Tuning a minibinder against a bacterial NADH peroxidase

The target is a bacterial NADH peroxidase: MYAVGDCCESWNRVSRSWVNIPLGDIANKQGRVAGRNIGGNPLTFDGIVGAQSFRLFNLECAATGIAEKEAAAAGYSPVSNITWGSAMAPSLGMRKIGLKLIADKSSGRLLGAQAVGVAGAVGRINALSVALWTELDLDQIGYLDLAYAPPFSAVWDIIHNAAQALRREI

We start from this minibinder: DDEEDLFRELLDRFGLENARALFFLLDRFGGFAIEVFRQYAEEKKDEDMEEFAEELSKYLDKYEKYYQ

Backbone model:
Amino acid sequence: MYAVGDCCESWNRVSRSWVNIPLGDIANKQGRVAGRNIGGNPLTFDGIVGAQSFRLFNLECAATGIAEKEAAAAGYSPVSNITWGSAMAPSLGMRKIGLKLIADKSSGRLLGAQAVGVAGAVGRINALSVALWTELDLDQIGYLDLAYAPPFSAVWDIIHNAAQALRREI
Amino acid sequence: DDEEDLFRELLDRFGLENARALFFLLDRFGGFAIEVFRQYAEEKKDEDMEEFAEELSKYLDKYEKYYQ
Repeated sequence: MYAVGDCCESWNRVSRSWVNIPLGDIANKQGRVAGRNIGGNPLTFDGIVGAQSFRLFNLECAATGIAEKEAAAAGYSPVSNITWGSAMAPSLGMRKIGLKLIADKSSGRLLGAQAVGVAGAVGRINALSVALWTELDLDQIGYLDLAYAPPFSAVWDIIHNAAQALRREI
Repeated sequence: DDEEDLFRELLDRFGLENARALFFLLDRFGGFAIEVFRQYAEEKKDEDMEEFAEELSKYLDKYEKYYQ
């Protein structure tokens, strides 16, 4: 049990440990998600997956879950990849997006993700936050039914391609 | 103290908002964020972004213990 008022800890569902909420603008976004899960029932916190976003210049930056060091400390066997793709259909212009996935080698479960791009990074991280919440593996993620429209993605989204690629490496 | 020196250097070079964002990127994303930023700068042929990516890369190499 921890003290009310000065405690900023949240239960991380992926690491299965209590973690501190990071800096202000990211804490505001995580606070809304955590508030929906925590604020109505403090004794049965649903936890968080650690979704965060912020801007650097004109870049969207977002992350969810845990990275390799955190995963190893939590007892997982982390593996990762970095995939490059387009956030929108090529006919509307090139909007490059990078996606890093971190998964557990032994189970194939997603452990974390990071994305950066001029557009579309936060949306992908939000989808992957749900995948973390529901404990999906790379096979399930590689074939998710995601909204498709040419302005927003190709038929095979970067999420699909990244998950399928990482799955082949394990 | 090395983190404080890095933050002051980023602050002096890039201003408060960008220094905070870069420091957080380095802490949360590690080298992935720099790689993506650099590729965007190269693809867009944006000389200001390319120069910034190269300067950031130099500072990251200088403070490698923060970026494993």

Every structure and outcome here comes from modelling, with no test at the bench.

We begin with Leu22Ala, at a binder leucine that touches target Leu56. This mutant is predicted to gain affinity and becomes the current lead. Alanine makes no steady contact, but binder Phe37 and Phe52 now reach Leu56, so trimming the side chain probably makes room for them.

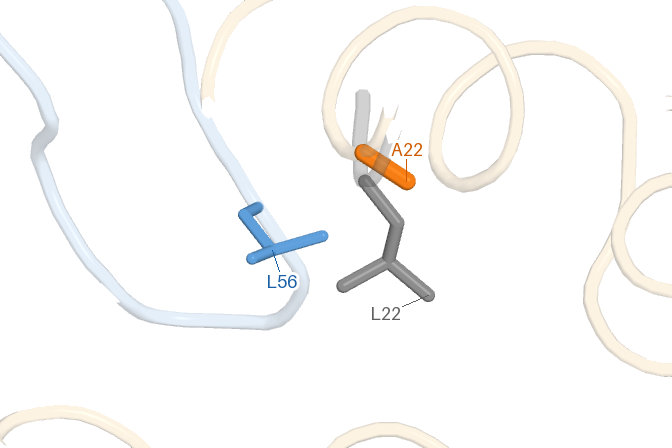
Leu22Ala beside target Leu56, with the old side chain gray, the new one orange and target residues blue. Dashes in these pictures mark polar contacts in a single prediction; the discussion ignores those that don't recur across predictions.

Next is Arg28Asn. The arginine hydrogen-bonds to target Gly50, Gln52, Gly65 and Gln114. The replacement has little effect on predicted binding, and we leave it behind. Asparagine keeps only Gln114 as a partner, but the binder shifts and its Glu17 finds target Arg55, perhaps compensating.

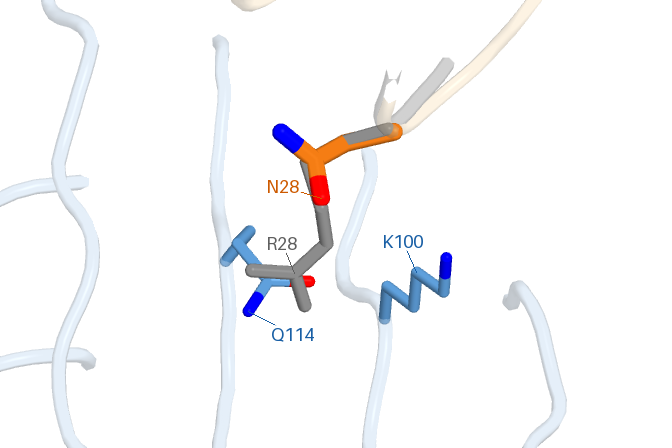
Arg28Asn with target Lys100 and Gln114, the old binder superimposed on the new pose.

Phe29Met changes a ring lying against target Phe54, Cys61, Ala62, Ala63, Gln114 and Val116. Modelling places it above the current lead, so we keep it. Methionine retains Ala62 and Gln114, while binder Phe24 picks up target Ser53 and Cys61. A flexible chain may let its neighbors settle better.

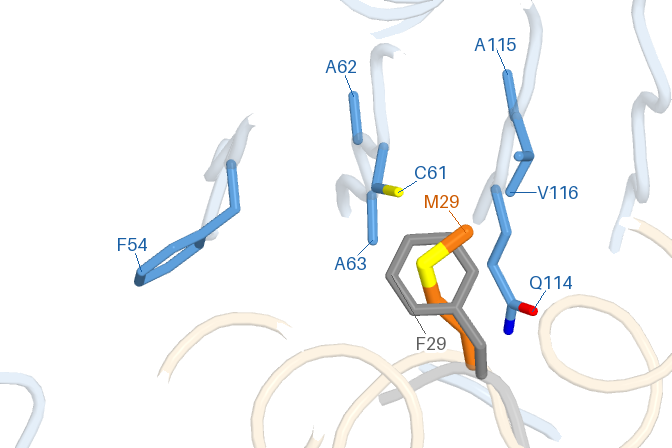
Phe29Met amid target Phe54, Cys61, Gln114 and Val116.

Arg20Val shortens a side chain resting on target Phe54. The predicted outcome is no real change in binding, and the arginine stays. Valine loses touch, but binder Leu25 and Met29 take up Phe54, which may cover the loss.

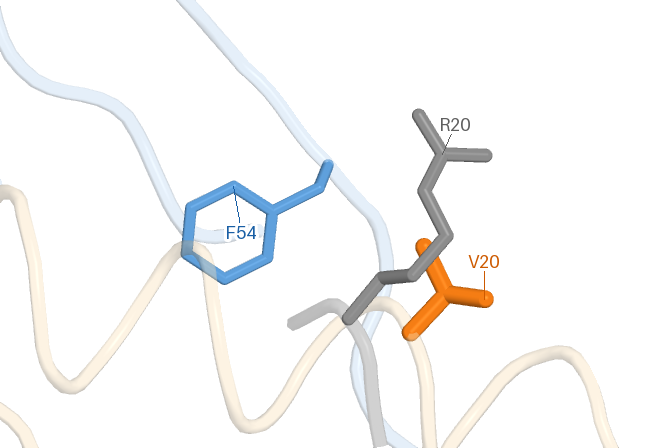
Arg20Val near target Phe54.

Now consider Asn18Leu + Phe32Arg. Asn18 hydrogen-bonds to the backbone of target Phe57, and Phe32 sits against target Ile82, Gly98, Leu99, Lys100 and Gln114. This mutant is predicted to engage far less tightly than the current lead, and we drop it. No reliable bound arrangement emerges. Either replacement could be responsible: leucine's side chain cannot hydrogen-bond, and arginine brings positive charge near Lys100.

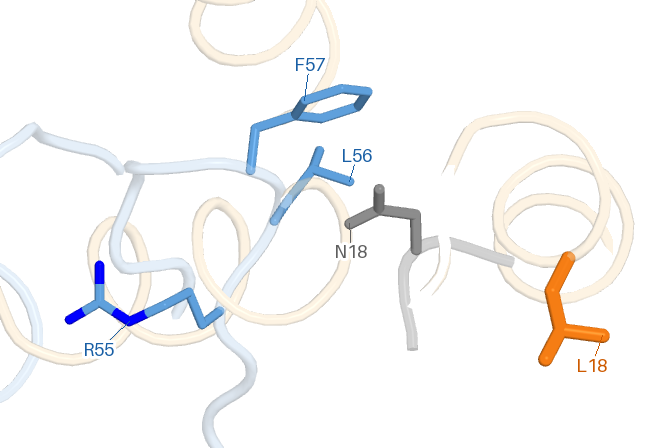
Asn18Leu with target Arg55, Leu56 and Phe57, the mutant superimposed on the earlier pose.

In Phe24Gln + Met49Ile, the original ring spans target Gln52 to Phe54 and Cys61 to Ala63, and the methionine touches target Phe57. The mutant loses predicted affinity and is set aside. Ile49 still meets Phe57, but Gln24 only grazes the target, and the binder shifts, pulling its Asn18 off Phe57. Polar glutamine may suit this surface poorly.

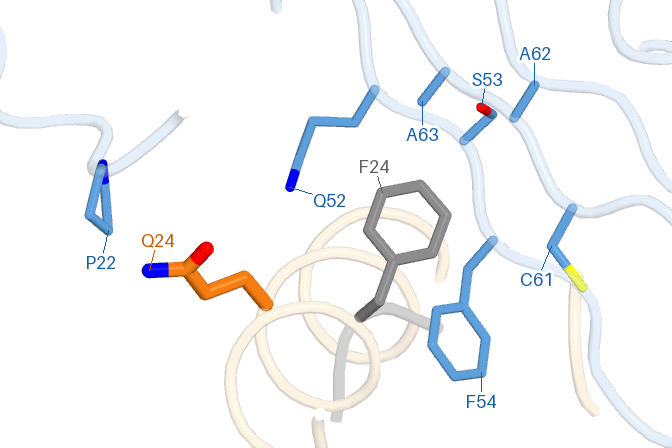
Phe24Gln with target Gln52, Phe54 and Cys61.

Phe52Tyr + Gln68His pairs a ring touching target Leu56 and Phe57 with a terminal residue lacking steady contacts. Together they impair modelled binding, so neither is kept. Tyrosine holds only Phe57, histidine brushes target Lys69, and binder Asn18 loses its hydrogen bond. The added hydroxyl may fit badly in this greasy corner.

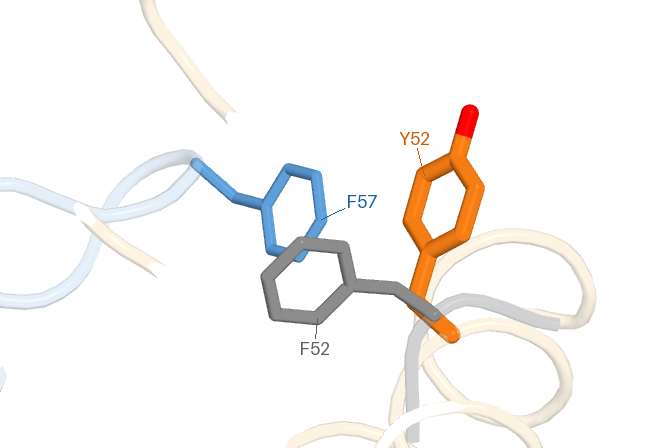
Phe52Tyr beside target Phe57, the old binder superimposed on the new pose.

Phe32Asp + Tyr66Gln revisits the ring beside target Ile82 and Lys100, along with a tyrosine making no steady contact. The prediction falls far below the current lead, which stands. Aspartate forms a salt bridge with Lys100, but approaches the like charge of target Glu68 and abandons Gly98, Leu99 and Gln114. The bridge probably cannot repay that, though Gln66 may also contribute.

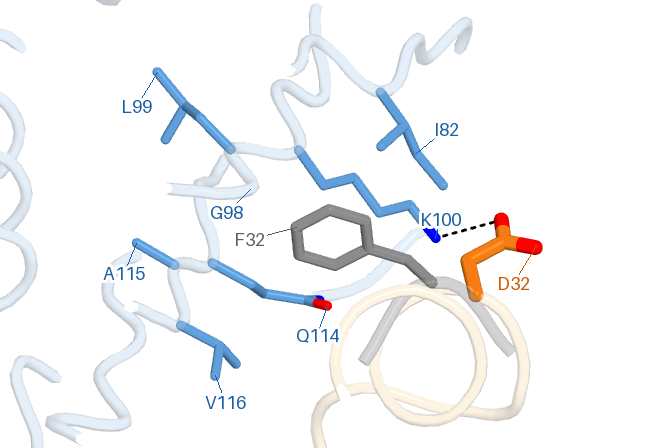
Phe32Asp with target Ile82, Gly98, Leu99, Lys100 and Gln114.

Lys44Trp replaces a lysine touching target Met94. The computed outcome is essentially unchanged binding, so lysine remains. Tryptophan lies against target Asn58, Leu59 and Val118 instead, and the contacts do not explain why that brings no benefit.

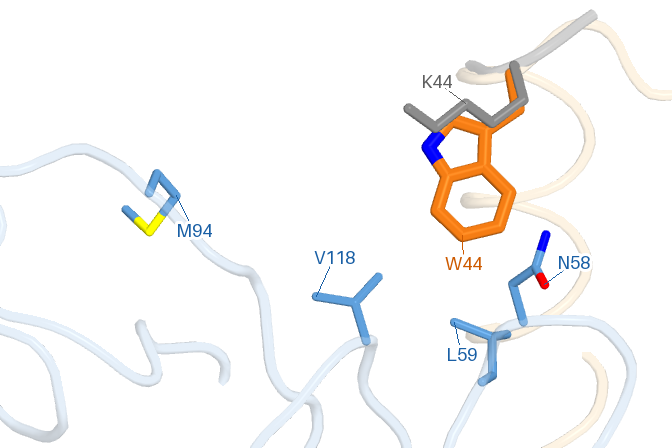
Lys44Trp among target Asn58, Leu59, Met94 and Val118.

Phe52Asp returns to the ring on target Leu56 and Phe57. This binder is expected to engage less tightly than the current lead and is discarded. Aspartate, like tyrosine, loses Leu56, and here the binder shifts. This patch seems to prefer a wholly nonpolar partner.

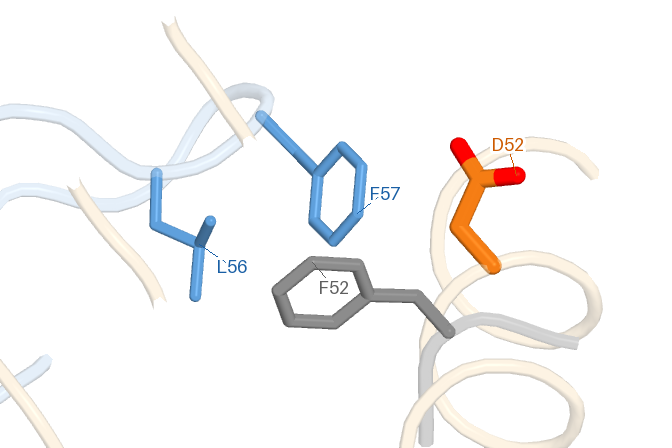
Phe52Asp with target Leu56 and Phe57.

Leu25Phe enlarges a residue touching target Leu56 and Cys61. The mutant loses affinity in the model, and we pass over it. The ring adds target Phe54, but binder Arg20 and Phe24 give up contacts nearby, suggesting crowding.

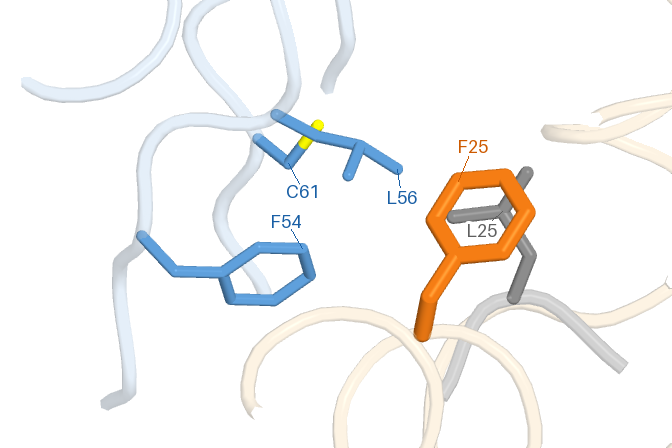
Leu25Phe among target Phe54, Leu56 and Cys61.

With Phe24Met + Gln39Arg, we replace the broad ring around target Phe54 and a glutamine on target Trp84. The pair improves predicted binding and becomes the current lead. Met24 touches just Phe54, as binder Leu25 and Met29 now do too. Arg39 stays on Trp84, and binder Tyr40 gains a hydrogen bond to target Asn58. Repacking around Phe54 could help, as could a cation against tryptophan's ring, and we cannot separate them.

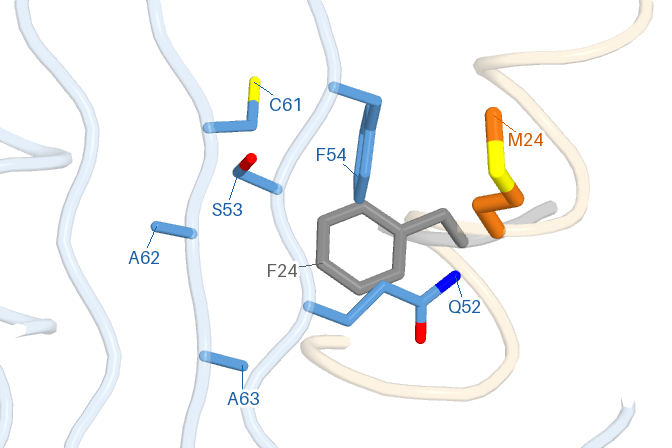
Phe24Met with target Gln52, Phe54 and Cys61.

Leu25Ile + Met49Ile alters residues resting on target Phe54 and Phe57, respectively. Modelling ranks it above the current lead, and both replacements go forward. Each isoleucine keeps its partner, with Ile25 adding target Leu56 and Ile49 adding target Leu59. Branched chains may fill this hydrophobic surface better. Notice that Met49Ile fared poorly alongside Phe24Gln, so its company seems to matter.

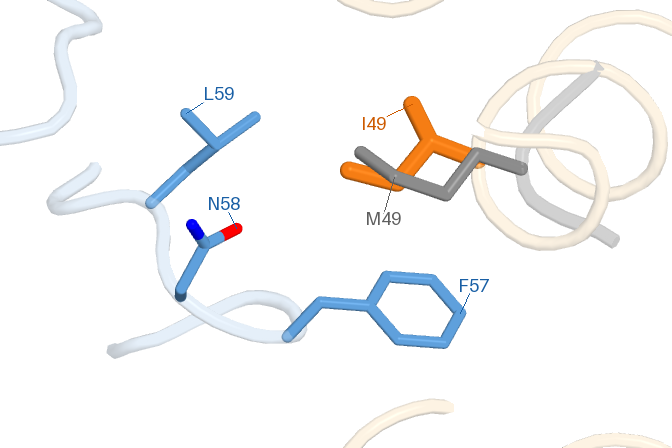
Met49Ile with target Phe57, Asn58 and Leu59.

Next comes Tyr40Ala + Asp61Glu. The tyrosine hydrogen-bonds to target Asn58 and leans on Leu59 and Val118, while the aspartate has no steady partner. The predicted outcome is a large loss of binding, so we keep neither. The binder shifts, Ala40 touches only target Phe57, and Glu61 remains unengaged. The missing ring and hydroxyl are the likelier cause.

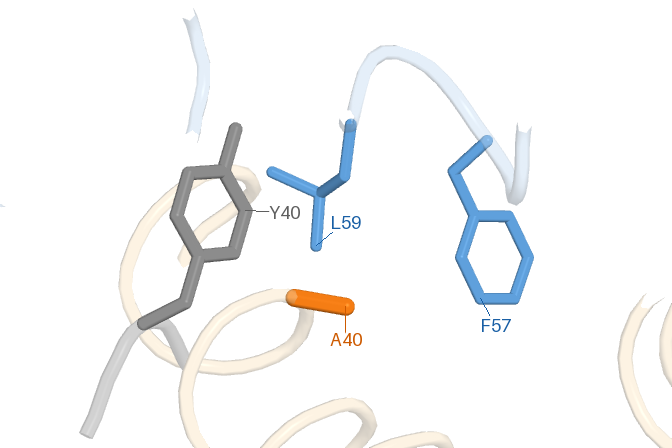
Tyr40Ala with target Phe57 and Leu59, the old binder superimposed on the new pose.

Tyr40Ala + Ser57Arg removes that tyrosine again, together with a serine making no steady contact. This binder is predicted to engage less tightly than the current lead, which stays. Ala40 again meets only target Phe57, and Arg57 finds no partner. The shared replacement points toward Tyr40, although it is never changed alone.

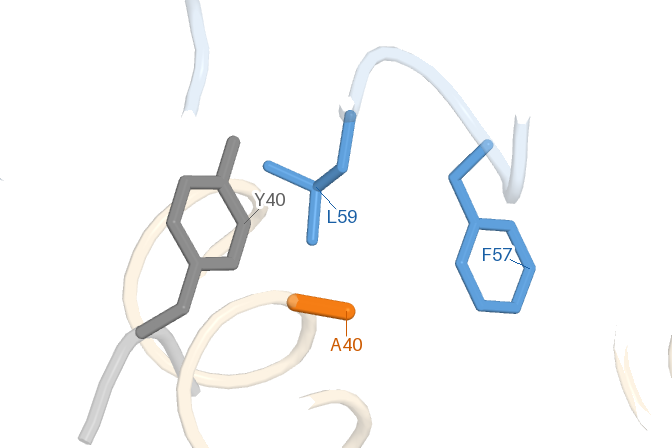
Tyr40Ala near target Phe57 and Leu59, with the old binder overlaid on the new pose.

Ile25Leu + Val36Ala changes the isoleucine on target Phe54 and Leu56 and a valine on target Trp84 and Val116. The mutant roughly keeps its predicted affinity and is not adopted. Both new residues retain those partners, which probably explains the tolerance. Binder Tyr40 loses its hydrogen bond here, so that bond alone seems dispensable.

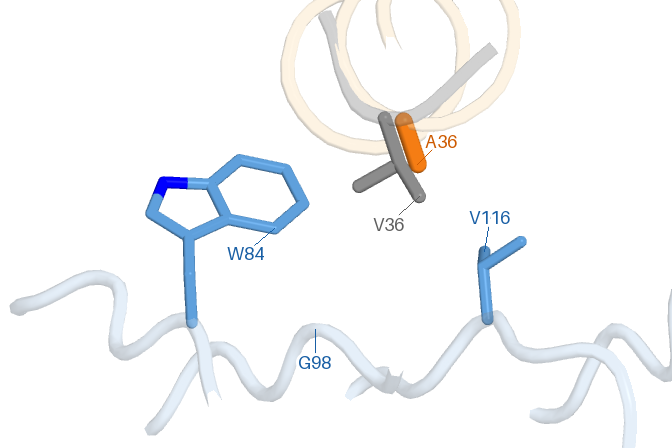
Val36Ala with target Trp84, Gly98 and Val116.

Ile25Leu + Asp46Ser combines that replacement beside target Phe54 and Leu56 with one at a loop aspartate lacking steady contacts. The pair severely impairs modelled binding and is dropped. Leu25 trades Leu56 for target Cys61, and Ser46 stays unengaged. These contacts hardly explain so large a loss. Since leucine was just tolerated, Asp46 may help shape the binder's loop.

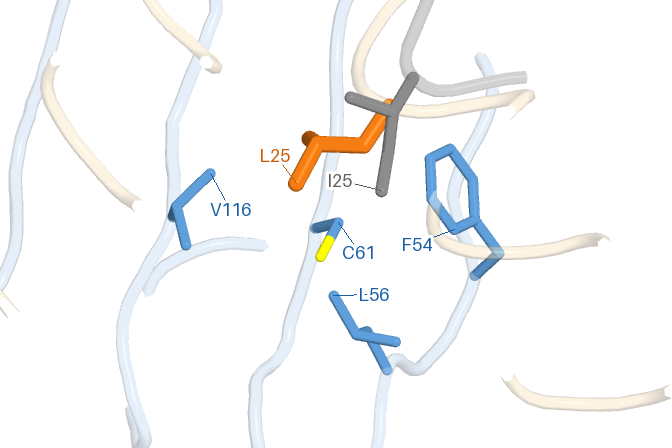
Ile25Leu among target Phe54, Leu56, Cys61 and Val116.

The best design carries Leu22Ala + Phe24Met + Leu25Ile + Phe29Met + Gln39Arg + Met49Ile. It is predicted to bind far better than the start, with a confidently modelled interface.

Its sequence is: DDEEDLFRELLDRFGLENARAAFMILDRMGGFAIEVFRRYAEEKKDEDIEEFAEELSKYLDKYEKYYQ

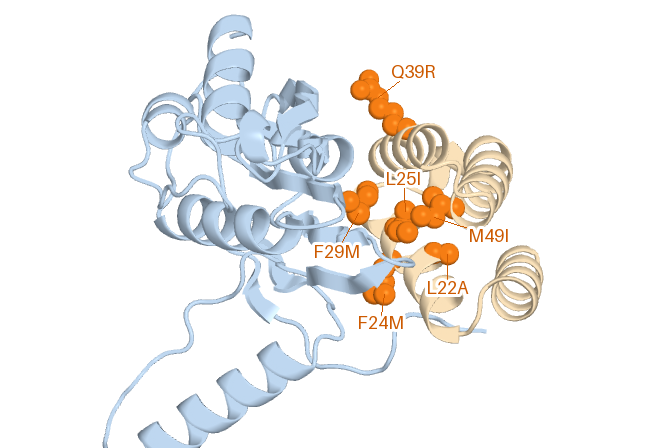
The final complex, with the target pale blue, the binder pale orange and side chains differing from the start as orange spheres.

So what does this target want? The predictions favor well-fitted nonpolar side chains over its Phe54, Leu56, Phe57 and Leu59. On the binder, that means methionine at 24, isoleucine at 25 and 49, and phenylalanine at 37 and 52, with a small residue at 22 leaving room. They also favor flexible methionine at 29, against target Gln114 and Val116.

Around that center, the favored binder keeps Phe32 beside target Ile82 and Leu99, Tyr40 on target Leu59 and Val118, and Asn18 bonded to the backbone of target Phe57. Binder Val36 and Arg39 cover target Trp84, while the replacements tried at 20, 28 and 44 make little difference.

The predictions discourage polar groups at 52 and a ring at 25. On the evidence of paired replacements, they also argue against charge at 32, glutamine at 24, alanine at 40 and serine at 46.